Client: My target is large ribosomal subunit protein uL29 from the Parcubacteria group: MDFQDISKKSKEDLQTLLSEQREELRELRFKLAANQLKSVRKVRVARNTIARIQTRLKQMQSEETTTA

My starting nanobody, numbered sequentially, is: EVQLQASGGGFVQPGGSLRLSCAASGYAGVFRYMGWFRQAPGKEREFVSAIKIRGSPDTYYADSVKGRFTISRDNSKNTVYLQMNSLRAEDTATYYCAPVFKVKGRFTVVSDSYWGQGTQVTVSS

Predicted starting complex, target first:
Amino acid sequence: MDFQDISKKSKEDLQTLLSEQREELRELRFKLAANQLKSVRKVRVARNTIARIQTRLKQMQSEETTTA
Amino acid sequence: EVQLQASGGGFVQPGGSLRLSCAASGYAGVFRYMGWFRQAPGKEREFVSAIKIRGSPDTYYADSVKGRFTISRDNSKNTVYLQMNSLRAEDTATYYCAPVFKVKGRFTVVSDSYWGQGTQVTVSS
């Protein structure tokens, strides 16, 4: 998932995808710790996806900043 | 990286059956759902079916294919299948698979860059 894909998605879509990716990362880390994960690259991919989504969400929050 | 290989298309008579396969490698397990879409000439790509690939294999179908198509998975092969029965001329299309996520009861593709070339299904006498 790259920057173009992320820039096309709504805030709601990104929040949903972020929640899903955090759950998947937790499961991947559990498998890694149990020595049951065939591809450690999946952990890196999940981490990078989360970081890119968080960066975009932070940008969007700055663009609509209103503190309640 | 995700590499998607949709296959199993072909020519079939009305009422016939085909089974499509979507093999994914790399990080297919980092996304919760895999989905099938199709596009007929001159039409927009439309949702066909989706399956949850971790935990319980919850399945979803477009109304136009319910009762005729069955989606399934083989996690040991990182592969998703679409069994298409009772095929009709209107099922003629290029079929694509991609990772998807679910928002408000609809499925959205994770990335437009994951569309492969698809697999052609032609239903004709």

Consultant: All structures and outcomes here are computed predictions, not laboratory measurements.

Client: What do phenylalanine 31 to isoleucine, tyrosine 33 to valine and valine 109 to arginine do to binding?

Consultant: Together they impair predicted binding. Originally, binder Phe31 rests against target Gln21, Tyr33 grazes target Glu20, and Val109's backbone hydrogen-bonds to target Lys9. The variant has no reliable pose, and no single replacement can be blamed.

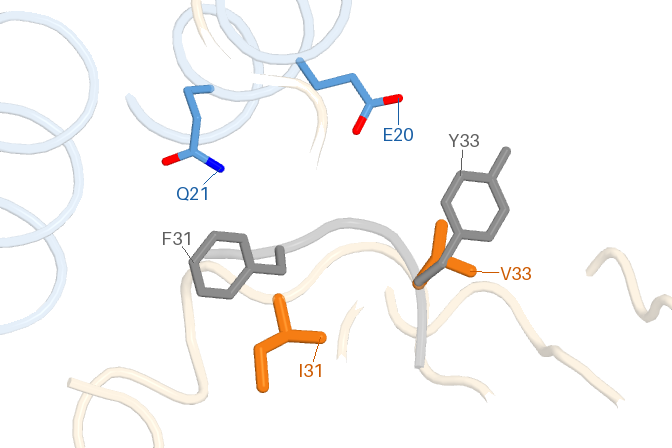
Phenylalanine 31 to isoleucine and tyrosine 33 to valine, overlaid on the earlier pose near target Glu20 and Gln21, with old side chains gray, new ones orange and target residues blue. Each close-up shows one of several predicted models, with close polar atoms joined by dashes; some don't hold up in repeat predictions, and the text doesn't count them.

Client: Is valine 30 to isoleucine worse than the starting baseline?

Consultant: No, it's predicted to bind better, and becomes the baseline. This CDR1 residue keeps its backbone hydrogen bond to target Gln21 and its contact with Lys42, and now reaches Leu28, Val45 and Ala46. The extra carbon probably fills that hydrophobic patch more completely.

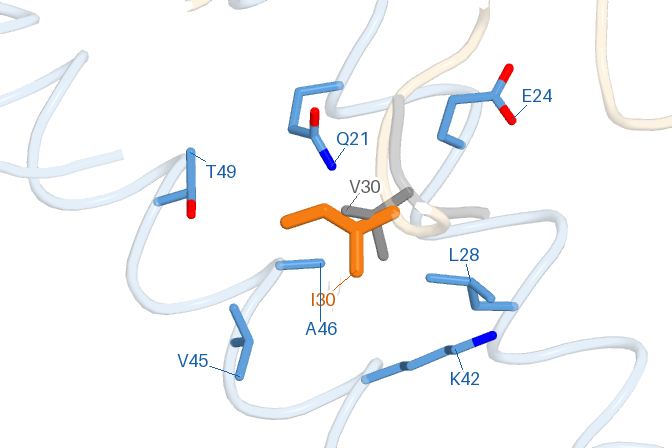
Valine 30 to isoleucine, with target Gln21, Leu28, Lys42, Val45 and Ala46.

Client: Would ordering threonine 108 to lysine give me a better binder?

Consultant: No, a much worse one is predicted. Binder Thr108, in CDR3, has no lasting target contact and the variant has no dependable pose, so contacts don't explain this.

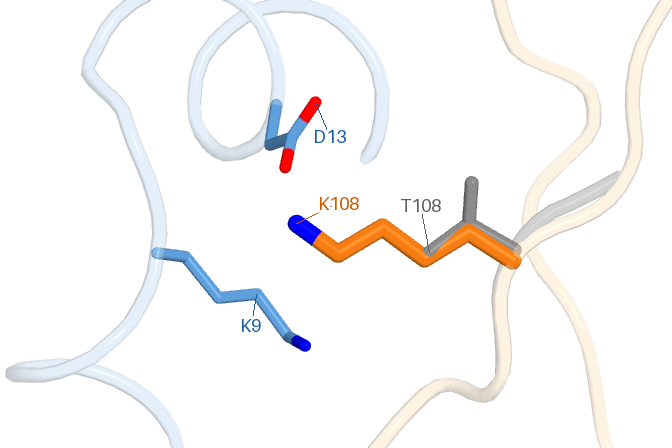
Threonine 108 to lysine, overlaid on the earlier pose near target Lys9 and Asp13.

Client: Explain the effect of phenylalanine 101 to tyrosine, valine 103 to threonine and serine 113 to lysine.

Consultant: They weaken predicted binding. Binder Tyr101 gains a hydrogen bond to target Asp13, and Lys113 forms salt bridges with target Asp2 and Asp5. However, position 101 stops packing against target Lys9 and Thr16, position 103 loosens, and several CDR1 contacts disappear, perhaps outweighing the gains.

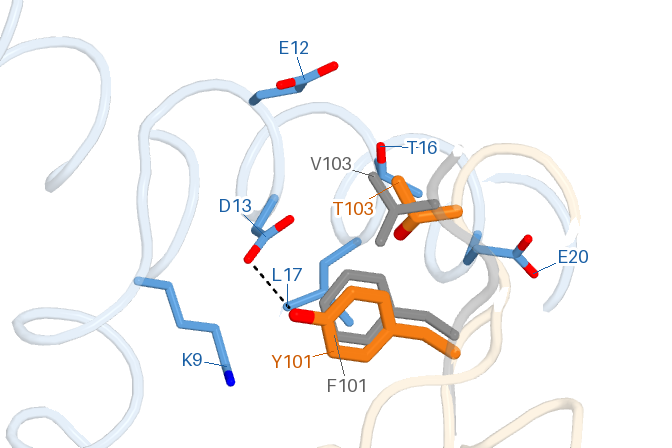
Phenylalanine 101 to tyrosine and valine 103 to threonine, with target Lys9, Asp13 and Thr16.

Client: Is the design with tyrosine 27 to serine, valine 100 to isoleucine and tyrosine 114 to phenylalanine worse?

Consultant: Yes, far worse in the predictions, with no trustworthy pose. Binder Tyr27 lies against target Arg41, Lys42 and Val45, while the other two hardly meet the target. Losing its ring is a plausible but untested cause.

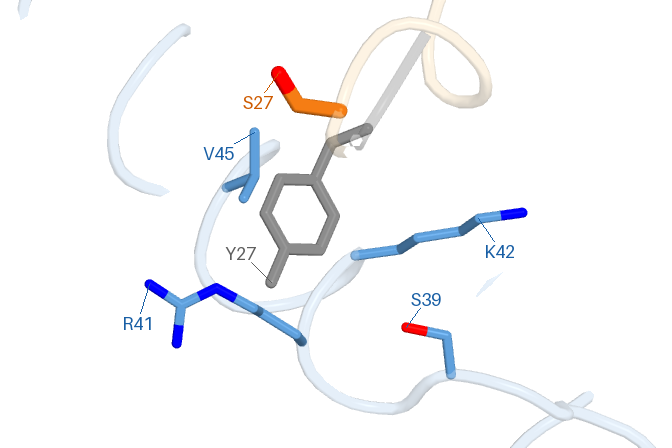
Tyrosine 27 to serine, with target Arg41, Lys42 and Val45.

Client: Would isoleucine 30 to glutamine, arginine 32 to asparagine and serine 111 to glutamate improve my binder?

Consultant: No, expect much weaker binding. No convincing pose emerges, and each replacement could hurt: binder position 30 turns polar, Arg32 gives up its salt bridge to target Glu24, and Glu111 brings negative charge where serine hydrogen-bonds to target Asp5.

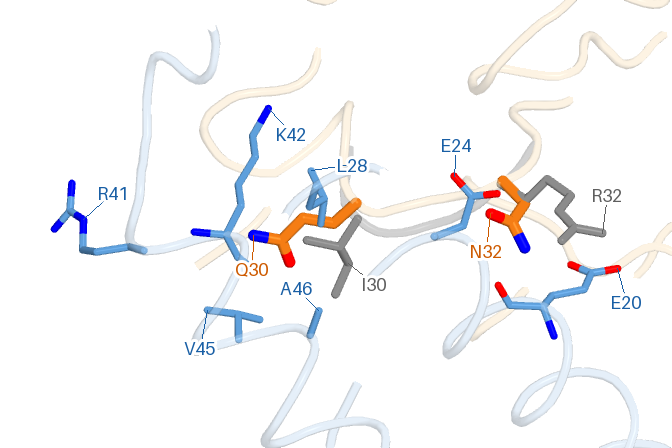
Isoleucine 30 to glutamine and arginine 32 to asparagine, overlaid on the earlier pose near target Glu24, Leu28 and Val45.

Client: What does serine 113 to lysine do alone?

Consultant: It greatly impairs predicted binding. Binder Ser113 only brushes target Asp5. Lysine looks like a natural partner for that acid, yet no reliable pose forms, and the contacts don't say why.

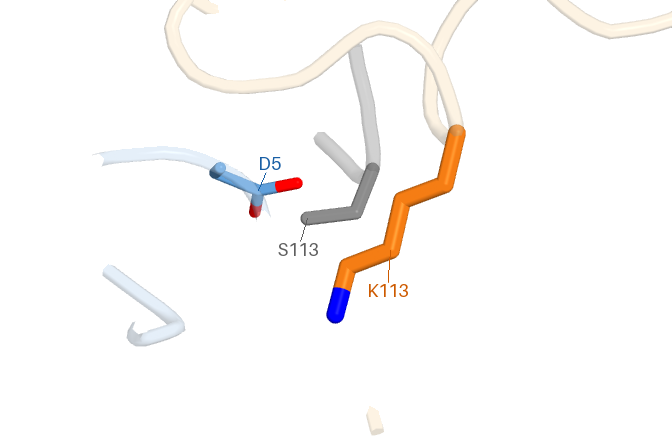
Serine 113 to lysine, with target Asp5.

Client: Is valine 103 to threonine alone worse than the baseline?

Consultant: Yes, it's modelled as worse. Binder Val103 packs against target Glu12 and Thr16, whereas threonine holds only Glu12. Swapping a methyl for a hydroxyl seems to cost packing here without earning a hydrogen bond.

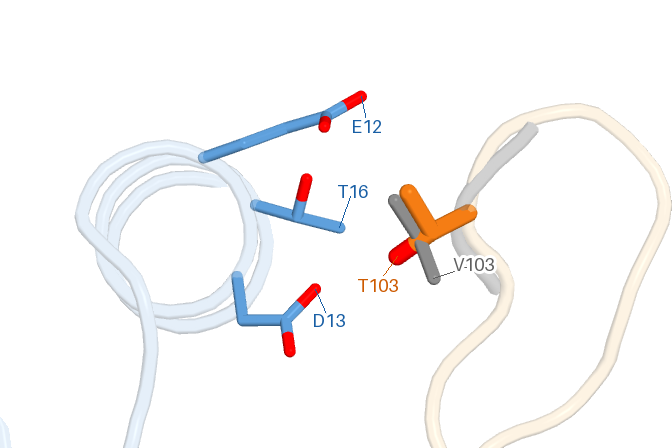
Valine 103 to threonine, with target Glu12, Asp13 and Thr16.

Client: Would ordering phenylalanine 101 to tyrosine, valine 103 to threonine and phenylalanine 107 to tryptophan give me a better binder?

Consultant: Yes, a better one is predicted, and all three enter the baseline. Binder Tyr101 now hydrogen-bonds to target Lys9 and Asp13 while still lying against Leu17, and Thr103 also bonds to Asp13. Position 107 makes no stable target contact either way. The new hydroxyls may help, but both also appear in an earlier, weaker design, so credit belongs to the combination.

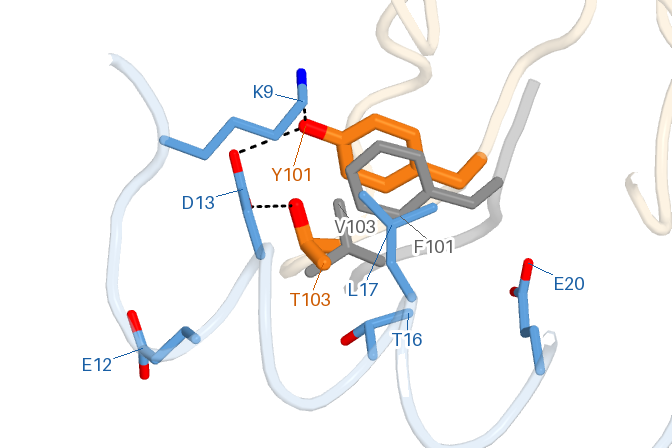
Phenylalanine 101 to tyrosine and valine 103 to threonine, with target Lys9, Asp13, Thr16 and Leu17.

Client: How does lysine 104 to phenylalanine affect binding?

Consultant: Predicted binding drops sharply, leaving no credible pose. Binder Lys104 forms a salt bridge with target Glu12, which an uncharged ring cannot do, so that pairing probably matters.

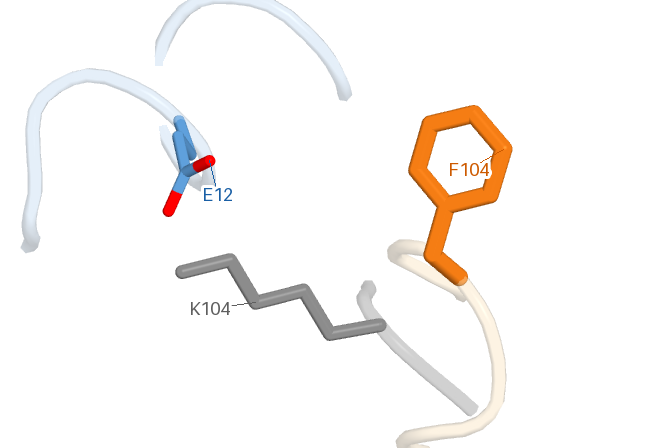
Lysine 104 to phenylalanine, overlaid on the earlier pose near target Glu12.

Client: Is tyrosine 101 to glutamine worse than the baseline?

Consultant: Yes, it's computed to be far worse, without a dependable pose. Glutamine can hydrogen-bond, but lacks the ring the binder lays against target Asp13 and Leu17. Since phenylalanine also supports an interface, the ring looks important.

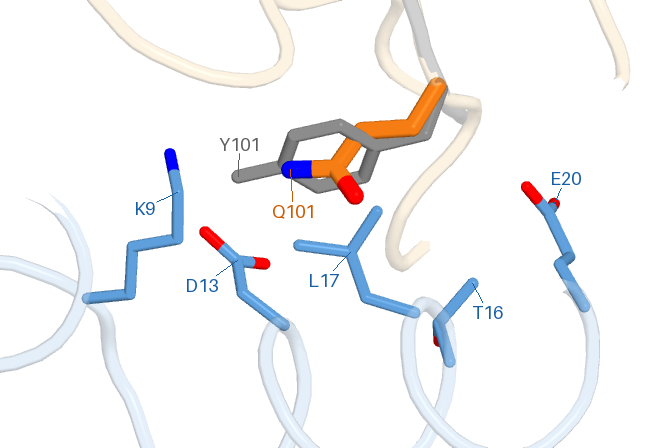
Tyrosine 101 to glutamine, overlaid on the earlier pose near target Lys9, Asp13 and Leu17.

Client: Would arginine 54 to glutamine give me a better binder?

Consultant: No, the prediction is a worse one. This CDR2 residue still touches target Glu24 but loses its salt bridge, and binder Arg32 loses its own bridge to Glu24. That acidic stretch apparently favors positive charge.

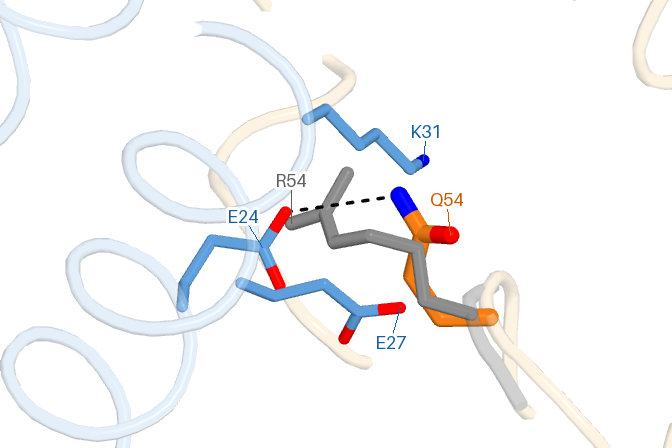
Arginine 54 to glutamine, with target Glu24, Glu27 and Lys31.

Client: Explain what isoleucine 30 to asparagine, arginine 54 to histidine and threonine 103 to tyrosine do.

Consultant: They severely impair predicted binding, and no pose is convincing. The binder gives up a hydrophobic side chain at 30, its arginine facing target Glu24, and a compact partner for target Asp13. Any of these could be responsible.

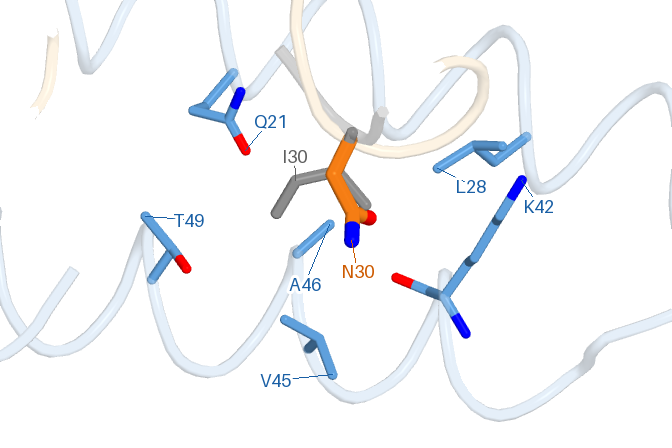
Isoleucine 30 to asparagine, overlaid on the earlier pose near target Leu28, Val45 and Ala46.

Client: Is phenylalanine 31 to tyrosine worse than the baseline?

Consultant: No, it's predicted to be better, and becomes the baseline. The ring stays against target Gln21, while the added hydroxyl hydrogen-bonds to the backbone of target Met1. Binder Glu1 also settles against Met1. Gaining a bond while keeping the packing probably explains the improvement.

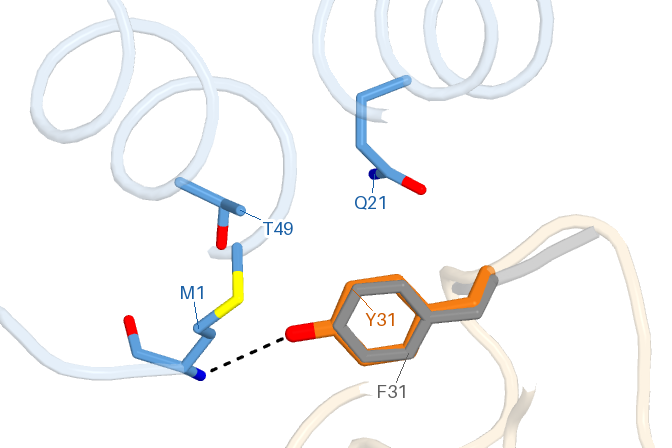
Phenylalanine 31 to tyrosine, with target Met1 and Gln21.

Client: Would ordering isoleucine 30 to valine improve on that?

Consultant: No, this reversion is expected to bind worse. Binder Val30 touches target Glu24 and Leu28 but loses Val45 and Ala46, supporting the idea that isoleucine's extra reach matters.

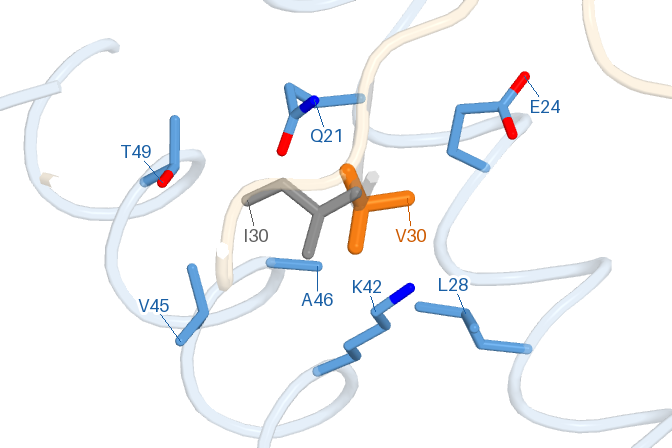
Isoleucine 30 to valine, with target Glu24, Leu28, Val45 and Ala46.

Client: What do threonine 108 to lysine, valine 109 to proline and serine 113 to lysine do?

Consultant: They reduce predicted binding. Binder Lys108 and Lys113 form new salt bridges with target Asp13 and Asp2 respectively, and Pro109, like valine, just skims target Lys9. Meanwhile, binder Glu1 lets go of target Met1, and Tyr27 of target Lys42. Extra salt bridges don't guarantee improvement.

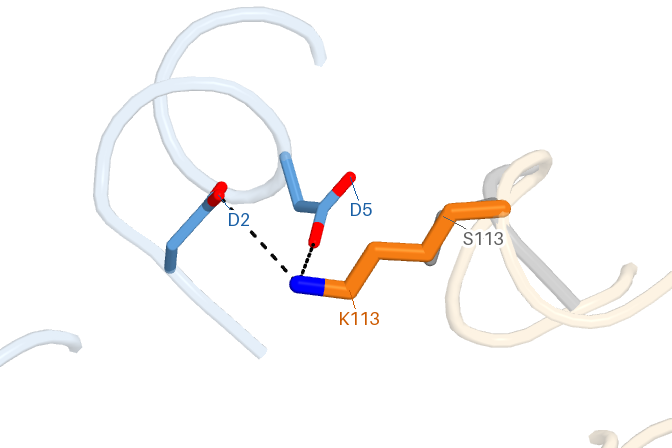
Serine 113 to lysine, with target Asp2 and Asp5.

Client: Is isoleucine 30 to threonine worse than the baseline?

Consultant: Yes, much worse by prediction. Binder Thr30 touches the same target residues, though binder Glu1 loses target Met1 and Tyr27 loses target Arg41. A smaller, polar side chain probably suits target Val45 and Ala46 poorly, even while touching them.

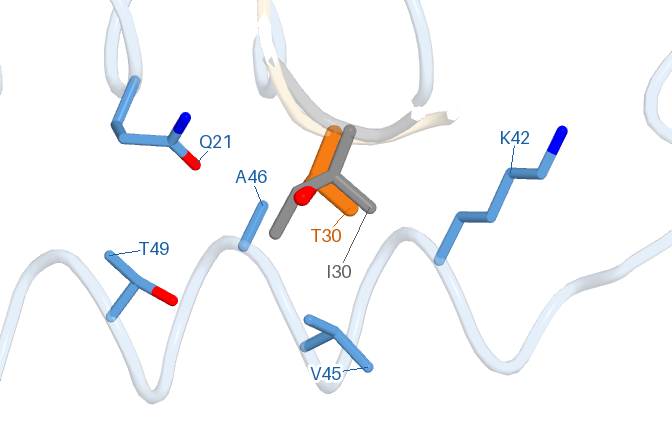
Isoleucine 30 to threonine, with target Lys42, Val45 and Ala46.

Client: Would valine 110 to leucine give me a better binder?

Consultant: No, a far worse one is predicted. This CDR3 residue keeps its backbone hydrogen bond to target Lys9 but packs against Leu17 instead of Met1, and binder Glu1 loses Met1 too. The longer side chain may disturb the fit around the target's N-terminus.

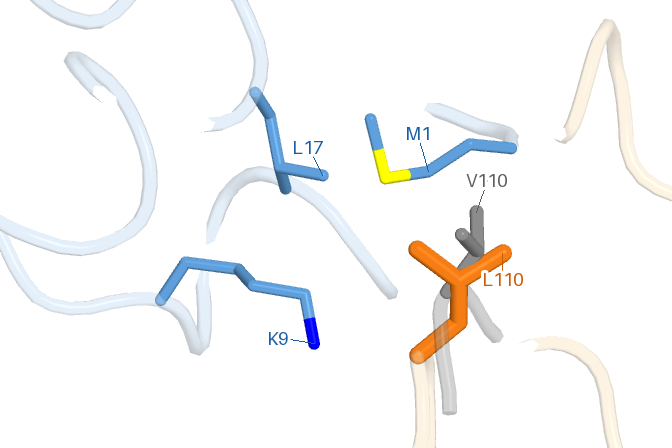
Valine 110 to leucine, with target Met1, Lys9 and Leu17.

Client: Which design is best overall?

Consultant: The one carrying Ile30, Tyr31, Tyr101, Thr103 and Trp107. It has a confidently modelled interface and is predicted to bind far better than the start: EVQLQASGGGFVQPGGSLRLSCAASGYAGIYRYMGWFRQAPGKEREFVSAIKIRGSPDTYYADSVKGRFTISRDNSKNTVYLQMNSLRAEDTATYYCAPVYKTKGRWTVVSDSYWGQGTQVTVSS

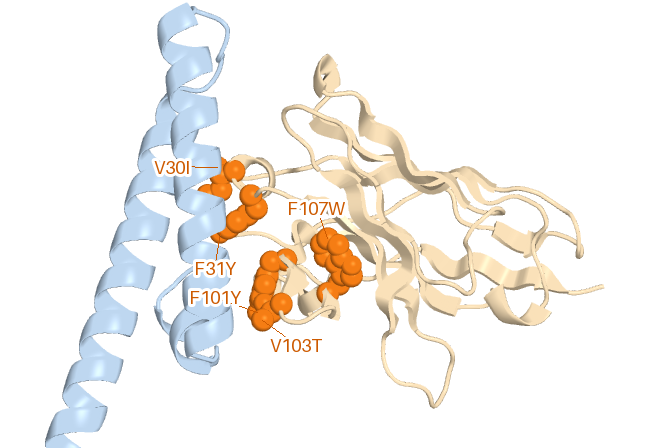
The final complex, with the target pale blue, the binder pale orange and side chains that differ from the start as orange spheres.

Client: What does this target want from a binder?

Consultant: The predictions favor hydrophobic isoleucine at binder position 30, against target Val45 and Ala46, with Tyr27 covering the target's Arg41, Lys42 and Val45. They favor tyrosines at 31, against target Gln21 and Met1, and at 101, against target Lys9, Asp13 and Leu17. Binder Thr103 is favored only alongside Tyr101 and Trp107.

They also favor keeping the binder's positive charges: Arg32 and Arg54 for target Glu24, and Lys104 for target Glu12. Compact binder Val110 and Ser111 fit against target Met1 and Asp5 respectively.

On the binder, they argue against smaller or polar residues at 30, removing the ring at 101, neutralizing 54 or 104, leucine at 110, and adding lysine at 108 or 113, however inviting the target's nearby acids look.